# An antibody Fv against a bacterial GTP-binding protein

Target, a bacterial GTP-binding protein or one domain of it: MNVEHHDLAHEFPEHREKIHSLKLGNAHFAKLFDAYHLVTKDVERLEGENVPVSDEVLEIQKKERIQLKDQLYAILIA

Starting design: VH: EVKLEESGGGLVQPGGSMKLSCVASGFFSPVAKINWVRQSPEKGLEWVAEIDLNRNGDVTYYAESVKGRFTISSDKSKRSVYLQMNNLRAEDTGIYFCSLLFVDDLYWGQGTLVTVSS VL: QAVVTQESALTTSPGETVTLTCRSSTGAVTKGHDVNWVQEKPDHLFTGLIGGTDYRQPGVPARFSGSLIGDKAALTITGAQTDDEAIYFCALQGDNGYVFGGGTKLTVL

Backbone model:
């Protein structure tokens, strides 16, 4: 199972050390990181077998995940 | 963008009941917290109740002044949060707002007036 | 439950820097209180300014900033404008929900 915190670090490997330092020193980033992780797990659960959800519900959740990822990235490159 | 719209306020006698609704449009996250907050001239802003949306079941919290009388609930399919108010008292009079906290962003509705008067 | 105290009224002038404070009866305000600053304009129009003690919410002008000063939370307006005339509430996050201050009426003359 690959649901540890490495999803964001895998997407931005060049920023791995900055991700760790921001989690410790920036409370807003830490909250965003946790929210991104939770929404990512929820999207993965909804995409799993035998989960009956509409395409519309799934797309809304995916948009939320992307919005969180974009906010995290903006902080990483600031 | 998040927009919140409250409804259901009005005039009610002491001991009566009323149900408020809050409809969220745009954004409704499984990590959001929705609160009812009321404003009165005598008490200013007063937190009333919170629902912490959770995929495994919503968690609810209440101010001591409303425990046992008020019930907060949600209908995620309608992106709505409700406040059922029973056994209303004069001190419950005020403008009731819903607010949605997402991470550090706090959104407010326009409010709905509740008047408890004999 | 904590009592949260704010200045009842402050007066400033356009271009001036003004600081509003928020104190808790239970002790020092800390980062863990996740202080929110909210602006109220007529009639009962509430807008969030600062969350998480020092995070300026999207769309909020850069002249608004949140901080901790000593044992208090602070909202600082650097270069006040006449449009900033409003009531400002702080809210401290308790175990669940919020404890609100009484609000500070800011007049800009």
């Amino acid at each position: 199972m690959n649901v540890e915190h490495h999803d964001l670090a895998h997407e931005f490997p060049e920023h791995r050390e900055k991700i760790h330092s921001l989690k410790l020193g920036n409370a807003h980033f830490a909250k965003l990181f946790d929210a991104y992780h939770l929404v990512t797990k929820d999207v993965e659960r909804l995409e799993g077998e035998n989960v009956p959800v509409s395409d519309e519900v799934l797309e809304i959740q995916k948009k939320e995940r992307i919005q969180l990822k974009d906010q995290l990235y903006a902080i990483l490159i600031a | 963008e998040v927009k919140l719209e409250e409804s259901g306020g009005g005039l009610v006698q002491p001991g009566g009941s009323m149900k408020l609704s809050c409809v969220a449009s745009g954004f409704f996250s499984p990590v959001a917290k929705i609160n009812w907050v009321r404003q009165s001239p005598e008490k200013g802003l007063e937190w009333v109740a919170e629902i912490d949306l959770n995929r495994n079941g919503d968690v609810t919290y209440y101010a001591e002044s409303v425990k046992g009388r008020f019930t907060i609930s949600s209908d995620k399919s309608k992106r709505s949060v409700y406040l059922q108010m029973n056994n209303l008292r004069a001190e419950d009079t005020g403008i009731y707002f819903c607010s949605l906290l997402f991470v550090d962003d706090l959104y407010w509705g326009q409010g709905t007036l509740v008047t408890v008067s004999s | 439950q904590a009592v949260v105290t704010q200045e009842s009224a402050l007066t400033t002038s356009p271009g001036e820097t003004v600081t509003l404070t928020c104190r808790s009866s239970t002790g020092a305000v800390t980062k863990g209180h996740d202080v929110n600053w909210v602006q109220e304009k007529p009639d009962h129009l509430f807008t969030g300014l600062i969350g998480g003690t020092d995070y300026r919410q999207p769309g909020v002008p850069a002249r608004f900033s949140g901080s901790l000063i000593g044992d208090k939370a602070a909202l600082t307006i650097t270069g006040a404008q006449t449009d900033d005339e409003a009531i400002y509430f702080c809210a401290l996050q308790g175990d669940n929900g919020y404890v609100f201050g009484g609000g500070t009426k800011l007049t800009v003359l």

The site is mostly helical. It offers hydrophobic L32, L38 and L68 among positive K31 and R45, negative D42 and E64, and the ring of H28. Binder residues carry HC (heavy chain) or LC (light chain), and unprefixed residues are the target's. Numbering is sequential along each chain, not by an antibody scheme.

All structures and binding outcomes here are computed predictions, not measurements. Each variant is compared with the parent sequence, the best design so far.

## Around target K31 and L38

HC V31 rests on L38, HC V103 on K31 and L32, and LC D34 forms a salt bridge with K31. What does HC V31→K / HC V103→N / LC D34→E do?

Result: The variant ranks worse. It has no reliable pose, and the three mutations cannot be judged separately.

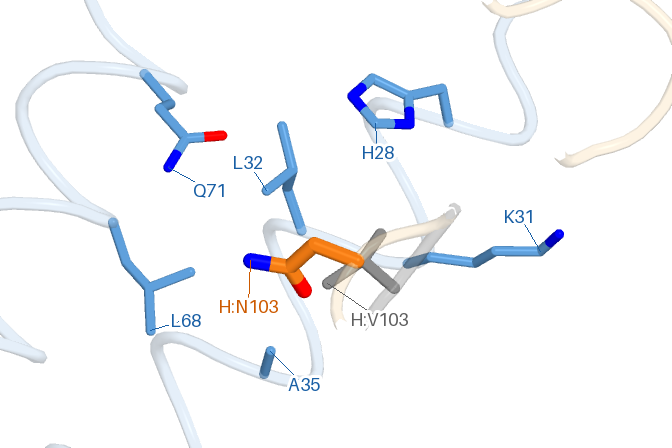
HC V103→N on the parent's pose near H28, K31 and L32, with the old side chain gray, the new one orange and target residues blue. Each close-up shows one of several predicted models, with close polar atoms joined by dashes; the description keeps to bonds found in a majority of the models.

What about HC V103→Q alone, at that same contact with K31 and L32?

Result: It is predicted to impair binding. Again no pose is convincing, perhaps because an amide suits leucine and the lysine's hydrocarbon stem poorly.

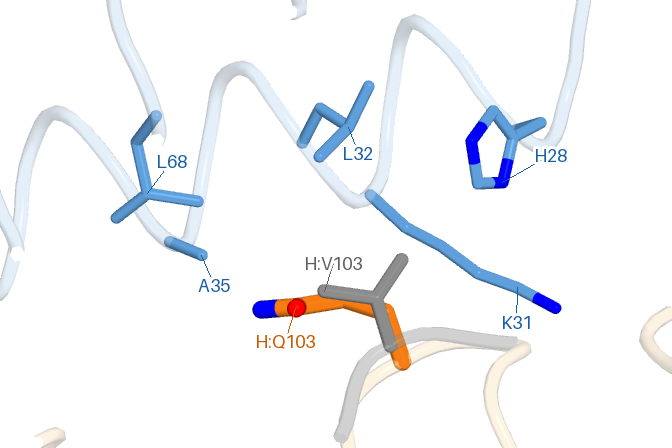
HC V103→Q on the parent's pose, near K31, L32 and L68.

LC G52 only grazes K31. How does LC G52→R fare?

Result: It is predicted to be damaging. The placement is uncertain, but a positive charge beside K31 is a plausible cause.

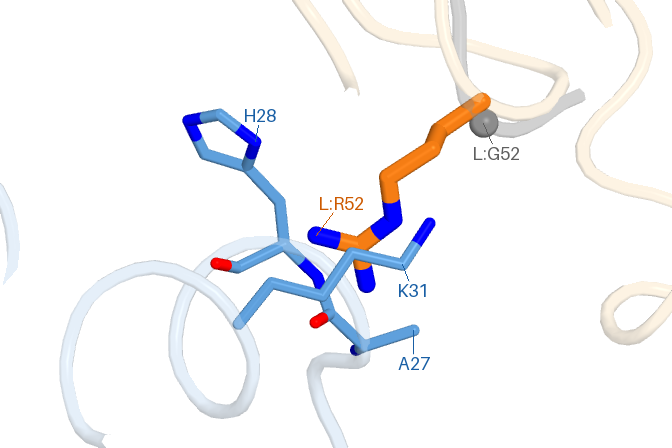
LC G52→R on the parent's pose, near A27, H28 and K31.

What happens when HC V31→R alone replaces the valine lying against L38?

Result: The variant ranks better and becomes the parent sequence. The arginine packs against V39, forms salt bridges with D42 and E64, and hydrogen-bonds to Q61. Its length and charge probably let it use acids that valine cannot.

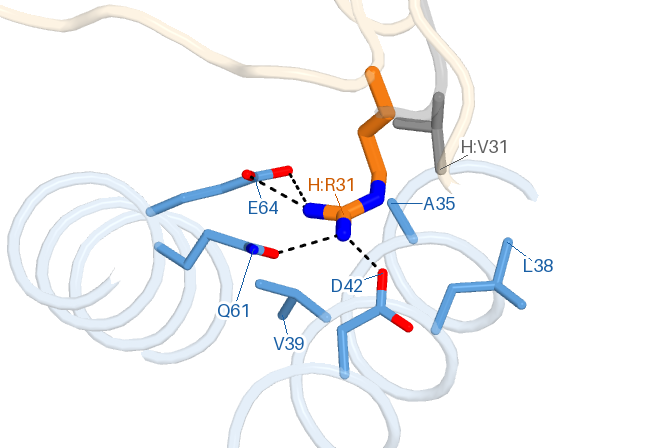
HC V31→R with V39, D42, Q61 and E64.

HC R31 now holds those contacts, while LC K31 merely brushes A27. What follows from HC R31→F / LC K31→W?

Result: The pair is predicted to impair binding. The phenylalanine lies against A35, L38, V39 and E64, and the tryptophan finds no lasting partner. The added packing may not repay the lost salt bridges.

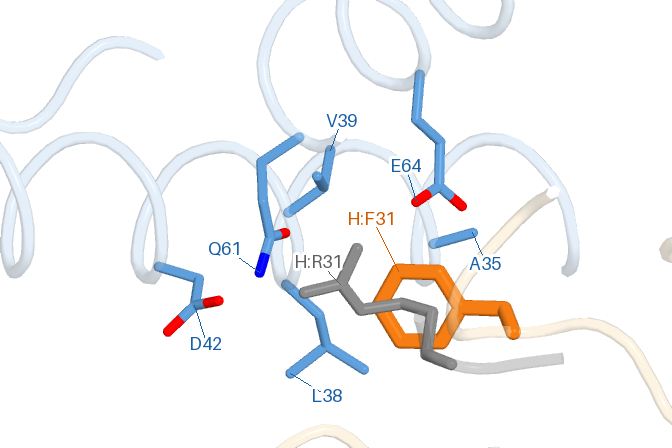
HC R31→F with A35, L38, V39, D42 and E64.

## The heavy-chain loops along D42, R45 and E64

HC R55 pairs with D42 but sits near the like charge of R45, and HC N56 has no consistent contact. How does HC R55→I / HC N56→D compare?

Result: It is predicted to be advantageous and is carried forward. HC I55 packs against D42 and L46, and HC D56 bridges to R45. Replacing repulsion with attraction probably helps, although HC R31 loses its V39, Q61 and E64 contacts.

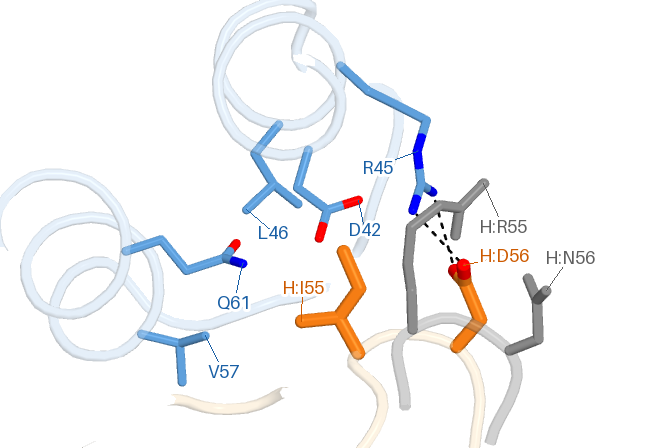
HC R55→I / HC N56→D with D42, R45 and L46.

HC R31 still pairs with D42, and HC F102 lies against E64 and L68. What does HC R31→Y / HC F102→R bring?

Result: The variant ranks far worse and has no dependable pose. It gives up a salt bridge and a hydrophobic contact together, and either could matter.

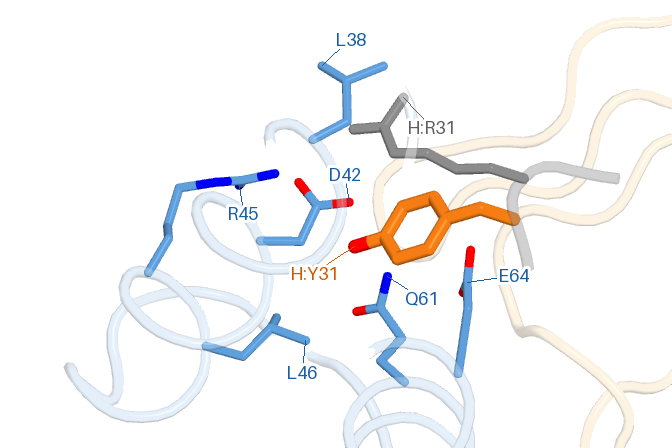
HC R31→Y on the parent's pose, near L38, D42 and E64.

HC P30 rests against Q61. What is the effect of HC P30→N?

Result: It is predicted to improve binding and joins the parent sequence. The asparagine packs against I60 and Q61 and hydrogen-bonds to Q61 and the backbone of V57. Its own backbone bonds to E64, probably a key gain, since proline has no backbone NH to donate.

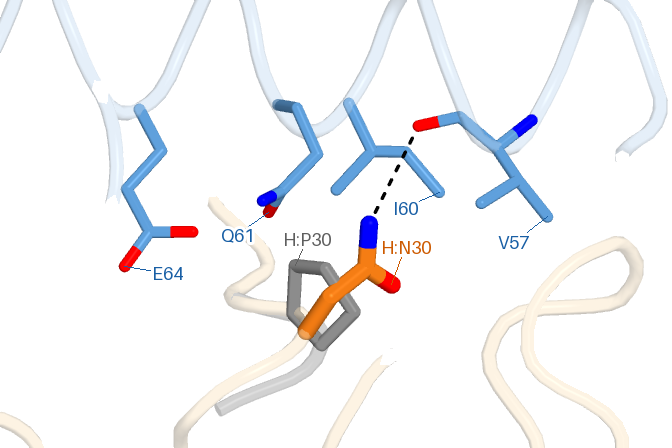
HC P30→N with V57, I60, Q61 and E64.

## CDR-H1 and CDR-H3 around I60 and L68

HC F28 covers I60, and HC V103 meets K31 and L32. Where does HC F28→K / HC V103→I lead?

Result: It is predicted to be severely damaging. The pose shifts, putting HC I103 against F33 and H37. The lysine makes no stable contact, and HC F27 and HC N30 lose their hold on E64. Removing the ring from I60 may unseat CDR-H1.

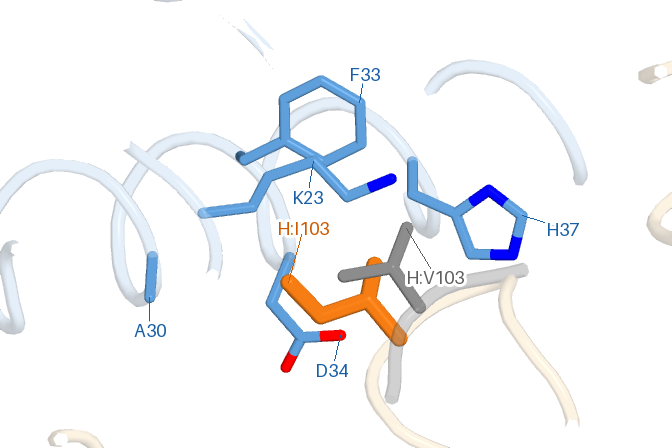
HC V103→I near F33 and H37, with the old binder laid onto the new pose.

HC F102 touches E64 and L68, next to HC V103 on K31 and L32. What about HC F102→H / HC V103→I?

Result: The pair is predicted to be tolerated, ranking about level, and the parent stays. The histidine hydrogen-bonds to E64 but leaves L68, while the isoleucine adds H28. HC N30 loses its backbone bond to E64, so gains and losses may cancel.

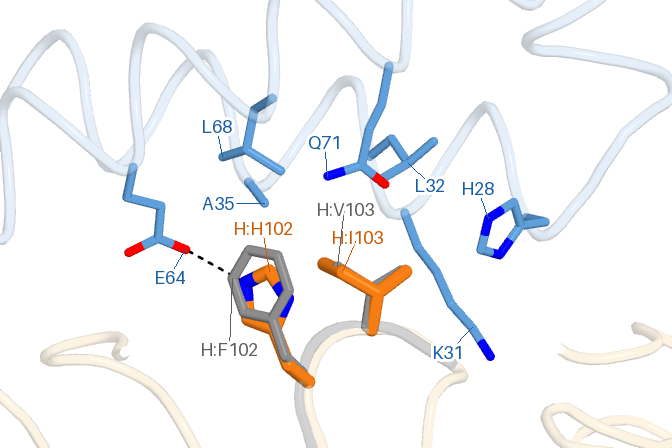
HC F102→H / HC V103→I with H28, K31, L32, E64 and L68.

What if HC F102→V alone replaces the ring on E64 and L68?

Result: The variant ranks worse. Valine seems too short to stay in touch with the target, and the HC N30 backbone bond to E64 also goes.

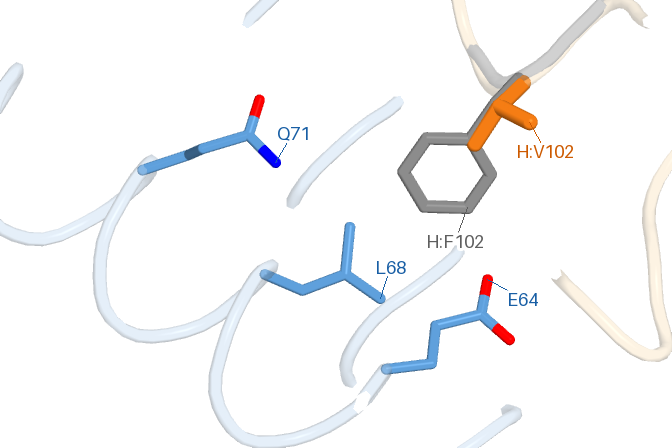
HC F102→V with E64, L68 and Q71.

HC F28 lies on I60, HC R31 meets L38 and D42, and LC D34 pairs with K31. How does HC F28→Y / HC R31→I / LC D34→E fare?

Result: It is predicted to impair binding greatly. The pose moves, and the tyrosine only skims I60 and E64. The glutamate still pairs with K31. The isoleucine touches A35 and bonds to E64 through its backbone, but the D42 bridge is gone and HC N30 loses several contacts. The CDR-H1 mutations are the likelier cause.

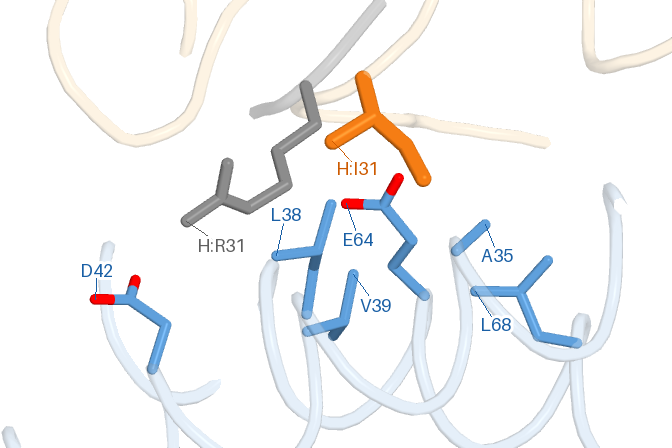
HC R31→I with A35, L38, D42 and E64.

HC N30 engages V57, I60, Q61 and E64, HC G57 has no regular partner, and HC V103 meets K31 and L32. What comes of HC N30→L / HC G57→K / HC V103→I?

Result: The variant ranks better, and all three mutations enter the parent sequence. The leucine keeps the I60 and Q61 packing and the backbone bond to E64, so asparagine's side-chain bonds appear dispensable. The isoleucine adds H28 and L68, while the lysine has no persistent contact. Broader packing may explain the gain, but no single mutation can be credited.

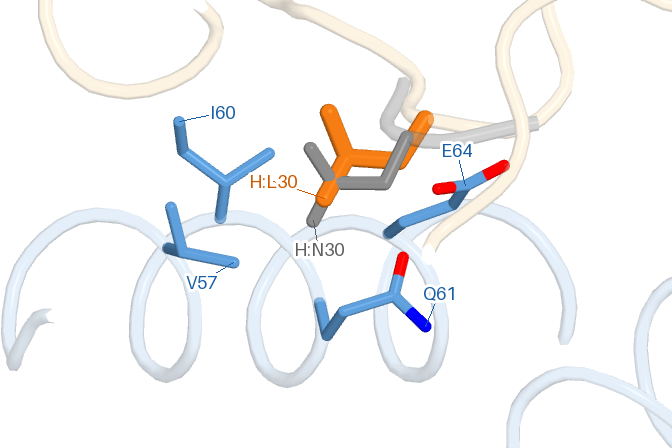
HC N30→L with V57, I60, Q61 and E64.

## The K31 patch and the CDR-H1 flank

LC G52 still has only a glancing contact with K31. What does LC G52→D do?

Result: It is predicted to be tolerated, with little change, and is not kept. The aspartate bridges to K31, but LC D34 loses its own bridge and HC D104 its packing there. One partner apparently just replaces another.

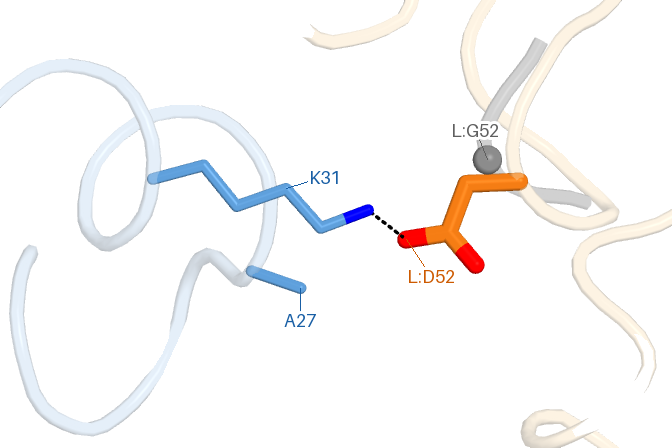
LC G52→D with A27 and K31.

HC S29 hydrogen-bonds to E64, and HC I55 touches L46. How does HC S29→K / HC I55→Y compare?

Result: It ranks worse. The lysine packs against E64 and bonds to Q67, and the tyrosine spreads over L38, V39, D42 and Q61 and bonds to E64. However, HC F27 leaves E64 and Q67, and HC F28 leaves I60, suggesting that the larger side chains displace useful packing.

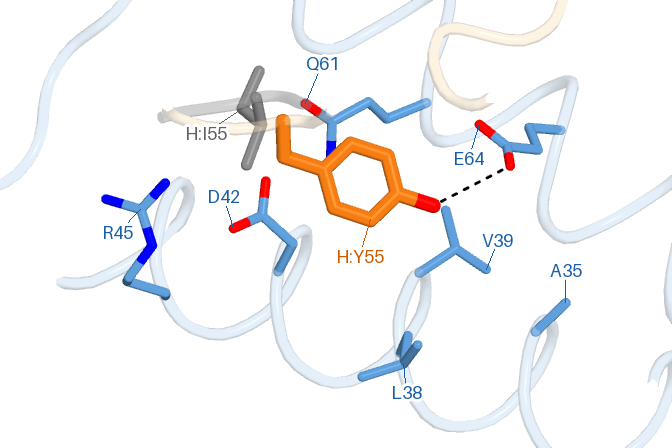
HC I55→Y with L38, V39, D42, Q61 and E64.

HC F28 covers I60, while HC D104 hydrogen-bonds to H28 and pairs with K31. What follows from HC F28→R / HC D104→L?

Result: The pair is predicted to be highly damaging. The arginine scarcely reaches I60, and HC F27 and HC L30 lose their E64 contacts. The leucine packs against A27, H28 and K31 without the polar bonds. Both ends of the interface probably suffer.

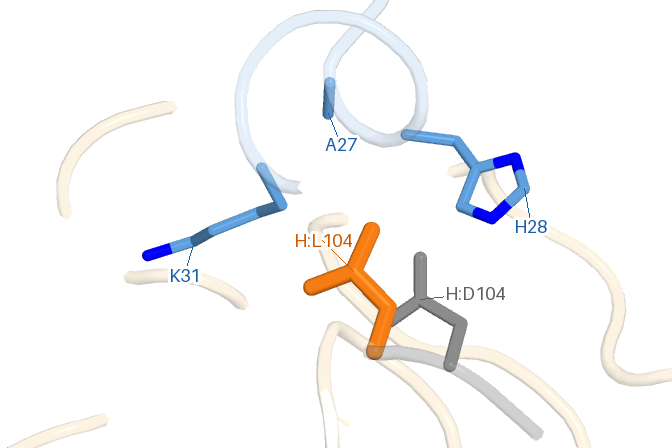
HC D104→L with A27, H28 and K31.

## What the target wants

The best design carries HC P30→L / V31→R / R55→I / N56→D / G57→K / V103→I. It ranks far better than the start, and its predicted interface is confident.

Final design: VH: EVKLEESGGGLVQPGGSMKLSCVASGFFSLRAKINWVRQSPEKGLEWVAEIDLNIDKDVTYYAESVKGRFTISSDKSKRSVYLQMNNLRAEDTGIYFCSLLFIDDLYWGQGTLVTVSS VL: QAVVTQESALTTSPGETVTLTCRSSTGAVTKGHDVNWVQEKPDHLFTGLIGGTDYRQPGVPARFSGSLIGDKAALTITGAQTDDEAIYFCALQGDNGYVFGGGTKLTVL

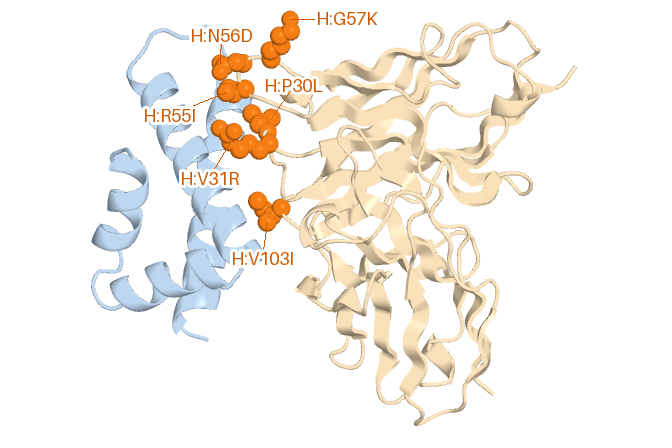
The whole final complex, with the target pale blue, the binder pale orange and the side chains that differ from the start as orange spheres.

The predictions favor matched charges: arginine at HC 31 for D42, aspartate at HC 56 for R45, and acids at HC 104 and LC 34 for K31. Between these, they favor phenylalanines at HC 27, 28 and 102 along I60, E64, Q67 and L68, and branched hydrophobic side chains at HC 55 for L46 and HC 103 for L32. E64 takes hydrogen bonds from HC S29 and the backbone of HC 30, where proline is best avoided. LC Y55 and HC D104 hold H28.

They disfavor positive charge near K31 or R45, an amide at HC 103 and a small side chain at HC 102. Every variant that replaces HC F28 or HC R31 ranks worse, though always alongside other mutations. Extra contacts appear to help only when the existing CDR-H1 packing survives.